Side-chain swaps in a nanobody against a Nannocystis VOC family protein

The target was a VOC family protein from Nannocystis, possibly a single domain of it: MTRKFFVNLPVRDLPKSMAFFLALGFEFDPKFSSDRSACMKVSEGTFVMLLTESFFGGFTKRELCDTRTHEEALFSFTAASRSDVDAIVAKATAHGGVSAGPPEDHGFMYDHGFYDLDGHGWNVVWTDPSAT

The starting nanobody, numbered sequentially like the target, was: EVQLVESGGGLVQPGGSLRLSCAASGRTSSLLIMGWFRQAPGKGRELVASIGDLGTYTYYPDSVEGRFTISRDNAKRMVYLQMNSLRAEDTAVYYCAARDEAHPYSDYEYWGQGTQVTVSS

Modelled complex:
Amino acid sequence: MTRKFFVNLPVRDLPKSMAFFLALGFEFDPKFSSDRSACMKVSEGTFVMLLTESFFGGFTKRELCDTRTHEEALFSFTAASRSDVDAIVAKATAHGGVSAGPPEDHGFMYDHGFYDLDGHGWNVVWTDPSAT
Amino acid sequence: EVQLVESGGGLVQPGGSLRLSCAASGRTSSLLIMGWFRQAPGKGRELVASIGDLGTYTYYPDSVEGRFTISRDNAKRMVYLQMNSLRAEDTAVYYCAARDEAHPYSDYEYWGQGTQVTVSS
Repeated sequence: MTRKFFVNLPVRDLPKSMAFFLALGFEFDPKFSSDRSACMKVSEGTFVMLLTESFFGGFTKRELCDTRTHEEALFSFTAASRSDVDAIVAKATAHGGVSAGPPEDHGFMYDHGFYDLDGHGWNVVWTDPSAT
Repeated sequence: EVQLVESGGGLVQPGGSLRLSCAASGRTSSLLIMGWFRQAPGKGRELVASIGDLGTYTYYPDSVEGRFTISRDNAKRMVYLQMNSLRAEDTAVYYCAARDEAHPYSDYEYWGQGTQVTVSS
């Protein structure tokens, strides 16, 4: 049996967040989506659950992180090429996200970050498959 | 537990309409996500509509969008599937199913016995 991995992220407006990630090319599993949650597939066996803030708050006694002033975590996913990395970040900024700065090119690796509609931090990465 | 009972299936001509009903009993349905699945002979079960527990989120695959409408009445503990513009390929056993949103990683847990829909000229 293969272990699955889920990251739960609170969002202020679930339909808008779904539209944002759809524009970046992610897919949602409708079988596990509802009024309060949406299951975004990142890769085989790896998912992000977008939860309304009220639903997320029901799973913890701690307060939600204030992402305007605090870095809660950074989430990374790979892309097919340097240009695909930049295209994804451009789509994020065109749909209300914020670029985290200029891309970084290390030759063997290229990465570019953005913040989504709720201030969650993302990094898009390409690694040179021949550099191993 | 939750028990689900479907009704409203039958024989209909192409272009016709049917309304399926699903009565839920047992646990409160305030956190139940409801879905309709269908299974044609020799095929797997296919989700054809789902509705969130608040009734504001709905999902339809392309094969039925614009023709099928899911709705719910939480006071009566009923879920409905209105099927319009029926086609021969809609012929299948239709199942009402439910999952508990409090278990967000679990597949649909509760299933009805199914109701046959046959679309033939």

Every structure described here, and every gain, loss or tie, is a computational estimate rather than a measurement.

1. The first swap, L54P, replaced a CDR2 leucine that lay against target D35 and hydrogen-bonded to it through the backbone. In this variant, the predicted interaction was weakened. No reliable binding geometry emerged. Proline lacks an amide hydrogen and restricts the backbone, which may have disturbed the loop's hold on D35.

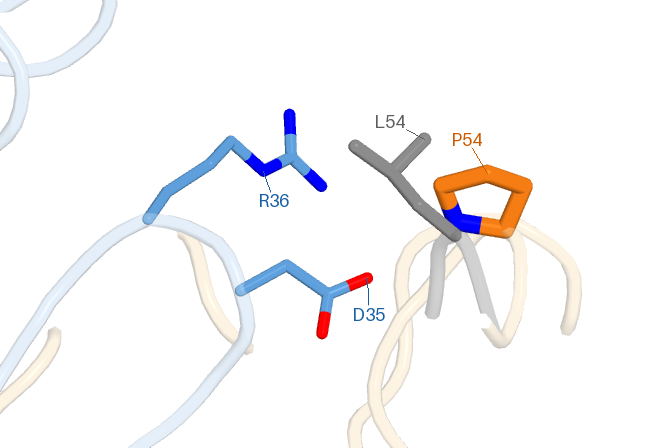
L54P near target D35 and R36, with the old side chain in gray, the new one in orange and target residues in blue. These views use one predicted model apiece and draw its polar contacts as dashes; some don't hold up in repeat predictions, and the text doesn't count them.

2. G52K put lysine in place of a CDR2 glycine that only grazed target D35. Under this swap, predicted affinity went down sharply, and the binder could not be placed with confidence. Although lysine complements aspartate in charge, there was probably no room for it.

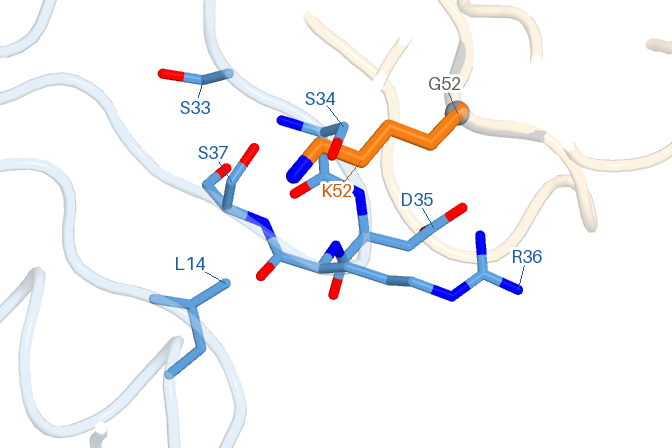
G52K laid onto the earlier design's pose, near target S33, S34, D35 and R36.

3. T56Y altered a CDR2 threonine whose side chain and backbone both hydrogen-bonded to target D35. Computed affinity held, and the starting design remained the baseline. Tyrosine kept only the backbone bond, suggesting that the threonine hydroxyl was dispensable.

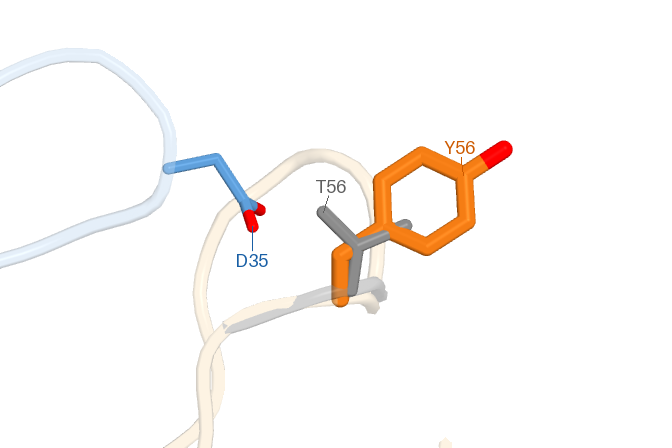
T56Y beside target D35.

4. P104R replaced a CDR3 proline in marginal contact with target F32 and M49. The predictions made this binder more potent, and it became the baseline. Arginine hydrogen-bonded to target N8 and rested against the helical residues F55 and F59. Its length and polar tip plausibly suited a mixed aromatic and polar patch that proline could not reach.

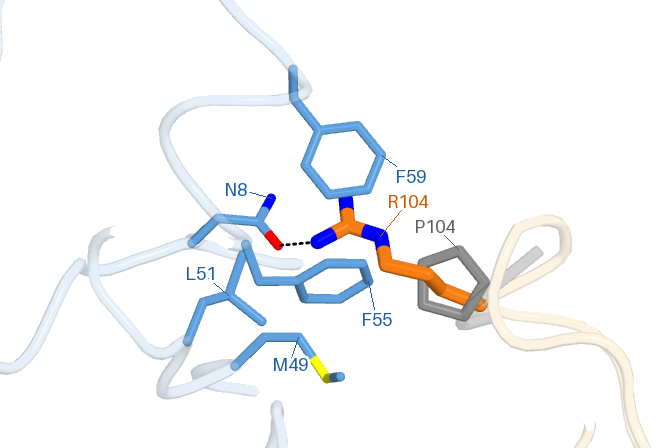
P104R with target N8, M49, L51, F55 and F59.

5. S30T/Y57S changed a CDR1 serine at the fringe of target R36 and a CDR2 tyrosine that covered target S33, S34 and D35, with a backbone bond to D35. The modelled interaction was weakened, and no dependable pose was found. Losing the broad tyrosine ring was a plausible cause, but neither swap was tested alone.

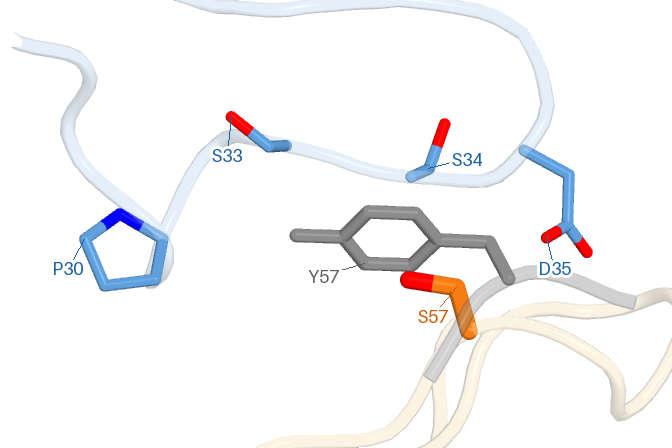
Y57S with target P30, S33, S34 and D35.

6. I33Q replaced a CDR1 isoleucine that sat against target S34. Under I33Q, predicted affinity went up, and the swap was carried forward. Glutamine kept that contact and added a hydrogen bond to the backbone of target S33, so an amide seemed better matched to this polar loop than a hydrocarbon. Elsewhere, binder R104 reached target L51, while binder L31 lost target R36 and binder E101 moved close to target D35.

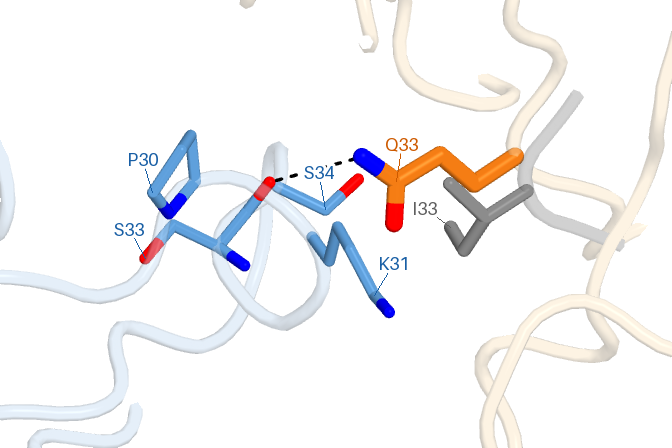
I33Q with target P30, K31, S33 and S34.

7. D53E/S106G lengthened a CDR2 aspartate that formed a salt bridge with target R36 and a backbone bond to the like-charged D35. It also trimmed a CDR3 serine that brushed target F32. As a result, computed affinity decreased greatly. Glutamate kept the old interactions and added a bond to the D35 backbone, while glycine still brushed F32. These contacts did not explain the loss.

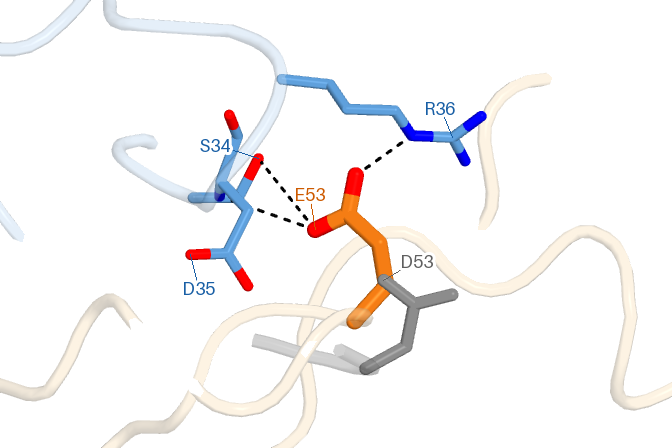
D53E with target S34, D35 and R36.

8. L54G removed the CDR2 leucine side chain, which in this baseline lay against both target D35 and R36. The variant was predicted to be far less potent. Glycine retained the backbone bond to D35 but neither packing contact, implying that leucine contributed through its shape or by steadying the loop.

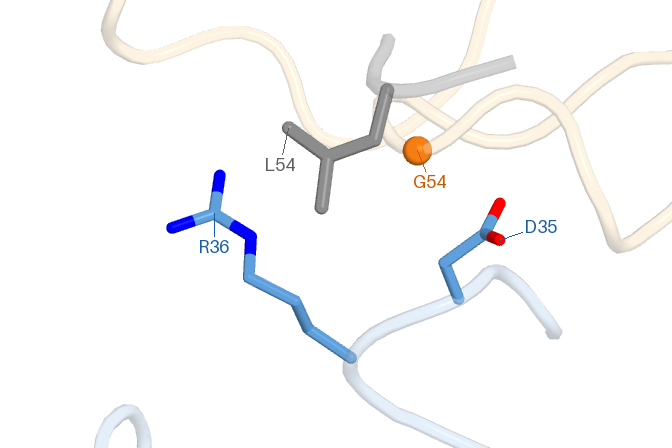
L54G with target D35 and R36.

9. L54F/S106Y placed aromatic rings at the leucine covering target D35 and R36 and at the serine bordering target F32. The predicted interaction was greatly weakened. Phenylalanine kept leucine's contacts, and tyrosine gained little hold on F32. Binder E101 lost its bond to target S34 and binder R104 left target L51, so added bulk at either site may have shifted CDR3.

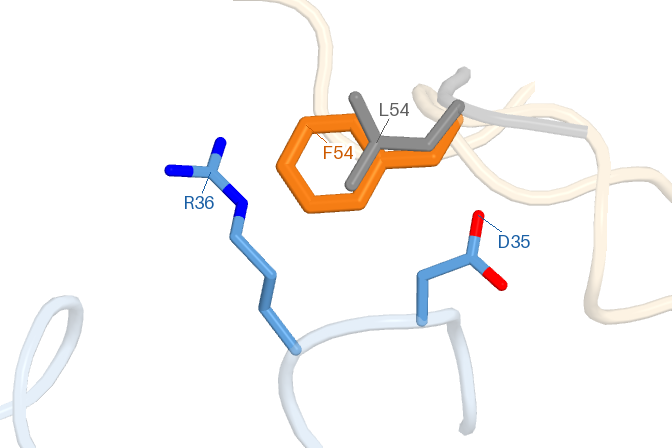
L54F with target D35 and R36.

10. T56I/R104Y replaced the threonine bonded to target D35 and the arginine that bonded to target N8 and leaned on L51 and F59. Under these swaps, modelled affinity went down. Isoleucine met D35 through packing and a backbone bond, while tyrosine kept the N8 bond and spread onto target M49 and F55. Wider contact did not bring a better prediction, though the cost could not be assigned to either swap.

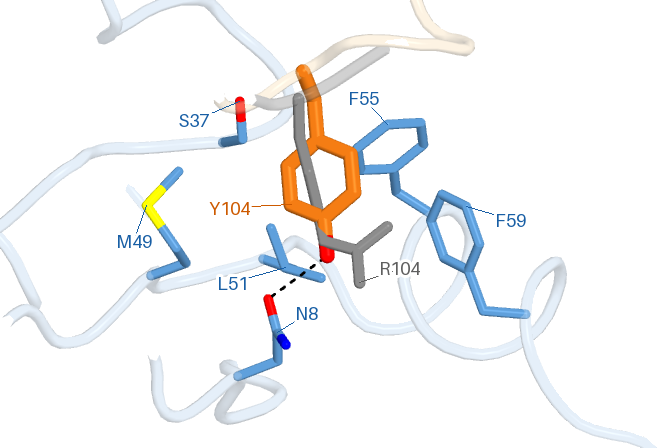
R104Y with target N8, M49, L51, F55 and F59.

11. L54M/Y59T changed the leucine against target D35 and R36 and a CDR2 tyrosine resting on target P30. Predicted affinity decreased steeply. Both new residues kept the same partners, leaving the cause unclear. Flexible methionine may have fitted less snugly, or threonine may have covered the proline less well than an aromatic ring.

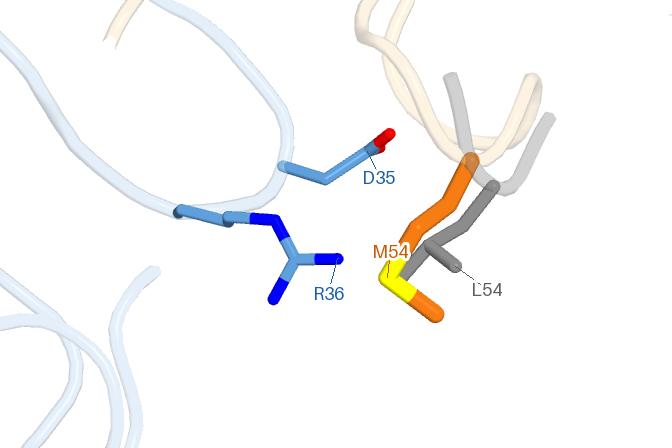
L54M with target D35 and R36.

12. L54E/R104Y again replaced the leucine on target D35 and R36 and the arginine on target N8, L51 and F59. The pair rendered the binder less potent in the predictions. Glutamate lost the R36 contact and brought negative charge close to D35, a possible source of repulsion. Tyrosine again bonded to N8 and covered the hydrophobic patch, but its own effect remained unresolved.

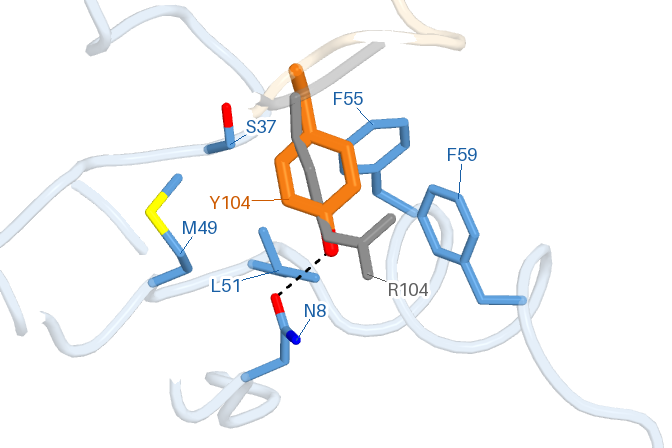
R104Y, from the L54E/R104Y variant, with target N8, M49, L51, F55 and F59.

13. T56N/Y57N altered the threonine bonded to target D35 and the tyrosine spanning target S33 to D35. The computed interaction was much weakened. Both asparagines made backbone bonds to D35, and N57 bonded to the S34 backbone, but it no longer reached S33. Binder R104 also lost its bond to target N8. As in round 5, the result was consistent with a need for the ring at 57, without isolating it.

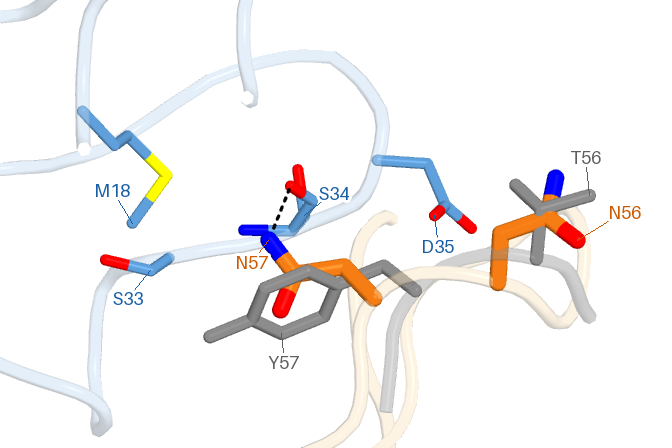
T56N/Y57N with target M18, S33, S34 and D35.

14. D53E/E101A changed two acidic binder residues, each salt-bridged to target R36 and close to D35. E101, in CDR3, also hydrogen-bonded to target S34. Under the pair, predicted affinity went up, giving a new baseline. E53 kept its salt bridge and gained bonds to S34 and the D35 backbone, while A101 bonded to R36 through its own backbone. The longer acid may have taken over E101's role with less negative charge crowded around D35, although the credit belonged to the pair.

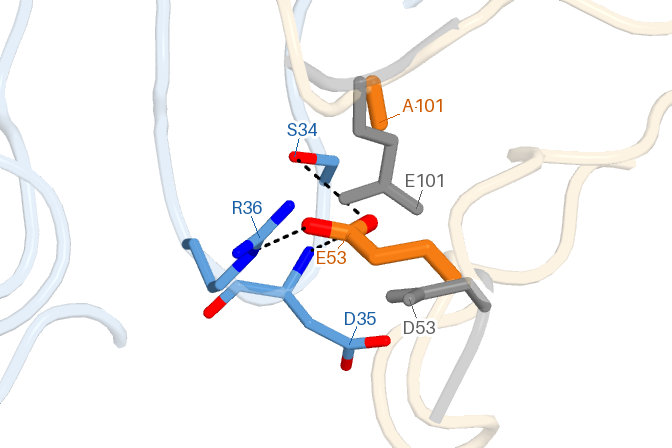
D53E/E101A with target S34, D35 and R36.

15. Y108W enlarged a CDR3 tyrosine lying against target K31. As a result, modelled affinity decreased sharply. Tryptophan kept the contact and bonded to the K31 backbone, but the bonds from binder A101 to target R36 and from binder R104 to target N8 disappeared. The larger ring may have displaced the rest of CDR3.

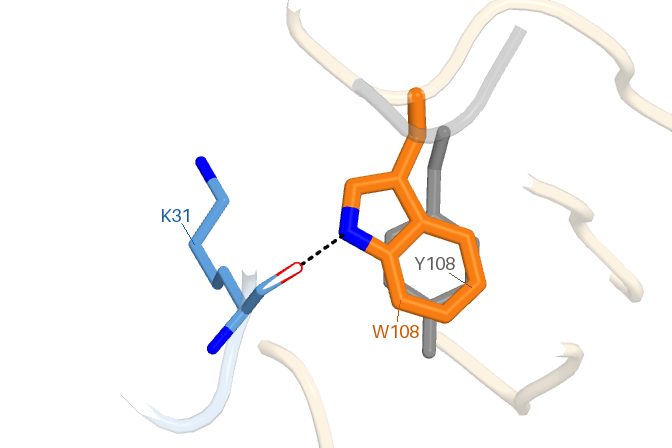
Y108W beside target K31.

16. S106G, this time alone, trimmed the serine at the edge of target F32. The binder was predicted to be far less potent. Glycine still grazed F32, but binder L54 and A101 lost their contacts with target R36. Serine probably helped to shape CDR3, and its removal could also account for round 7.

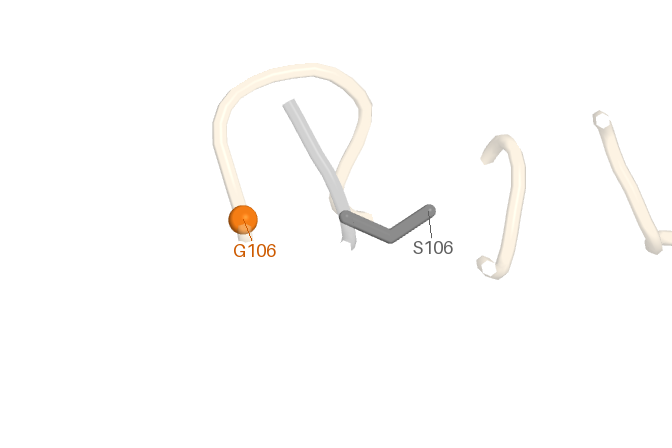
The S106G site in the binder.

17. E53R reversed the charge of the CDR2 glutamate that bonded to target S34 and D35 and formed a salt bridge with R36. The predicted interaction was severely weakened, with no trustworthy pose. Arginine would forfeit that bridge and face another positive charge, which probably outweighed any attraction to D35.

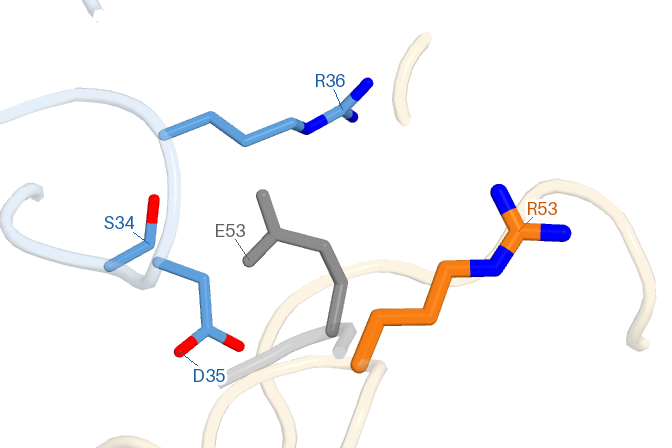
E53R laid onto the earlier design's pose, with target S34, D35 and R36.

18. Y108D put an acid in place of the tyrosine against target K31. Under Y108D, computed affinity went down markedly. Aspartate made no lasting target contact despite the nearby lysine, and the bond from binder A101 to target R36 was lost. Together with round 15, this suggested that a ring of tyrosine's size fitted best.

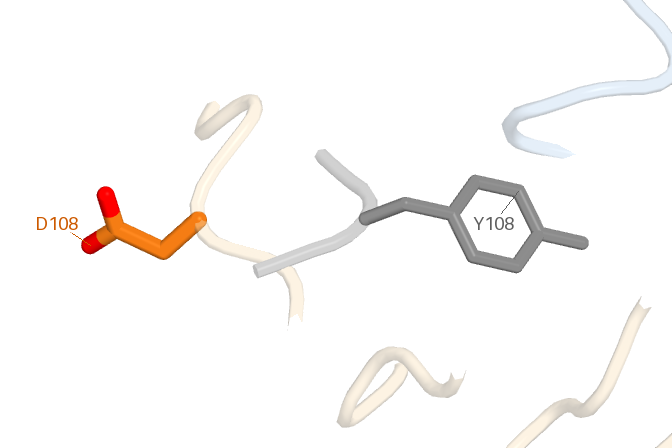
Y108D, with the old binder laid onto the new pose.

The best design came from round 14 and carried I33Q, D53E, E101A and P104R. It was predicted to bind far better than the start, with a confidently modelled interface: EVQLVESGGGLVQPGGSLRLSCAASGRTSSLLQMGWFRQAPGKGRELVASIGELGTYTYYPDSVEGRFTISRDNAKRMVYLQMNSLRAEDTAVYYCAARDAAHRYSDYEYWGQGTQVTVSS

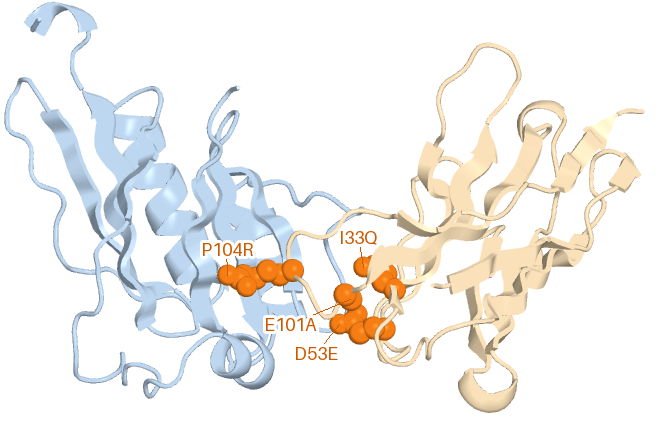
The final complex, with the target in pale blue, the binder in pale orange and side chains that differ from the start as orange spheres.

The predictions favored a binder that gripped the target's P30 to R36 loop, chiefly through CDR2 backbone bonds to D35. On the binder, they favored glycine at 52, an acid at 53 facing target R36, leucine at 54 and glutamine at 33 to bond with the loop's backbone. Glutamate at 53 was favored together with alanine at 101. Position 56 tolerated tyrosine, whereas the tyrosines at 57 and 59 appeared worth keeping on the evidence of paired swaps.

In CDR3, the models favored arginine at 104, reaching target N8 and the L51, F55 and F59 patch, along with serine at 106 and tyrosine at 108. Binder R99 against target F32, Y105 against F6 and N8, and D107 paired with K31 also carried the interface but were never varied. The predictions argued against a long side chain at 52, positive charge at 53, proline or glycine at 54, glycine at 106, and tryptophan or aspartate at 108. They also cautioned against judging a swap by its new contacts alone, since these often came with losses elsewhere.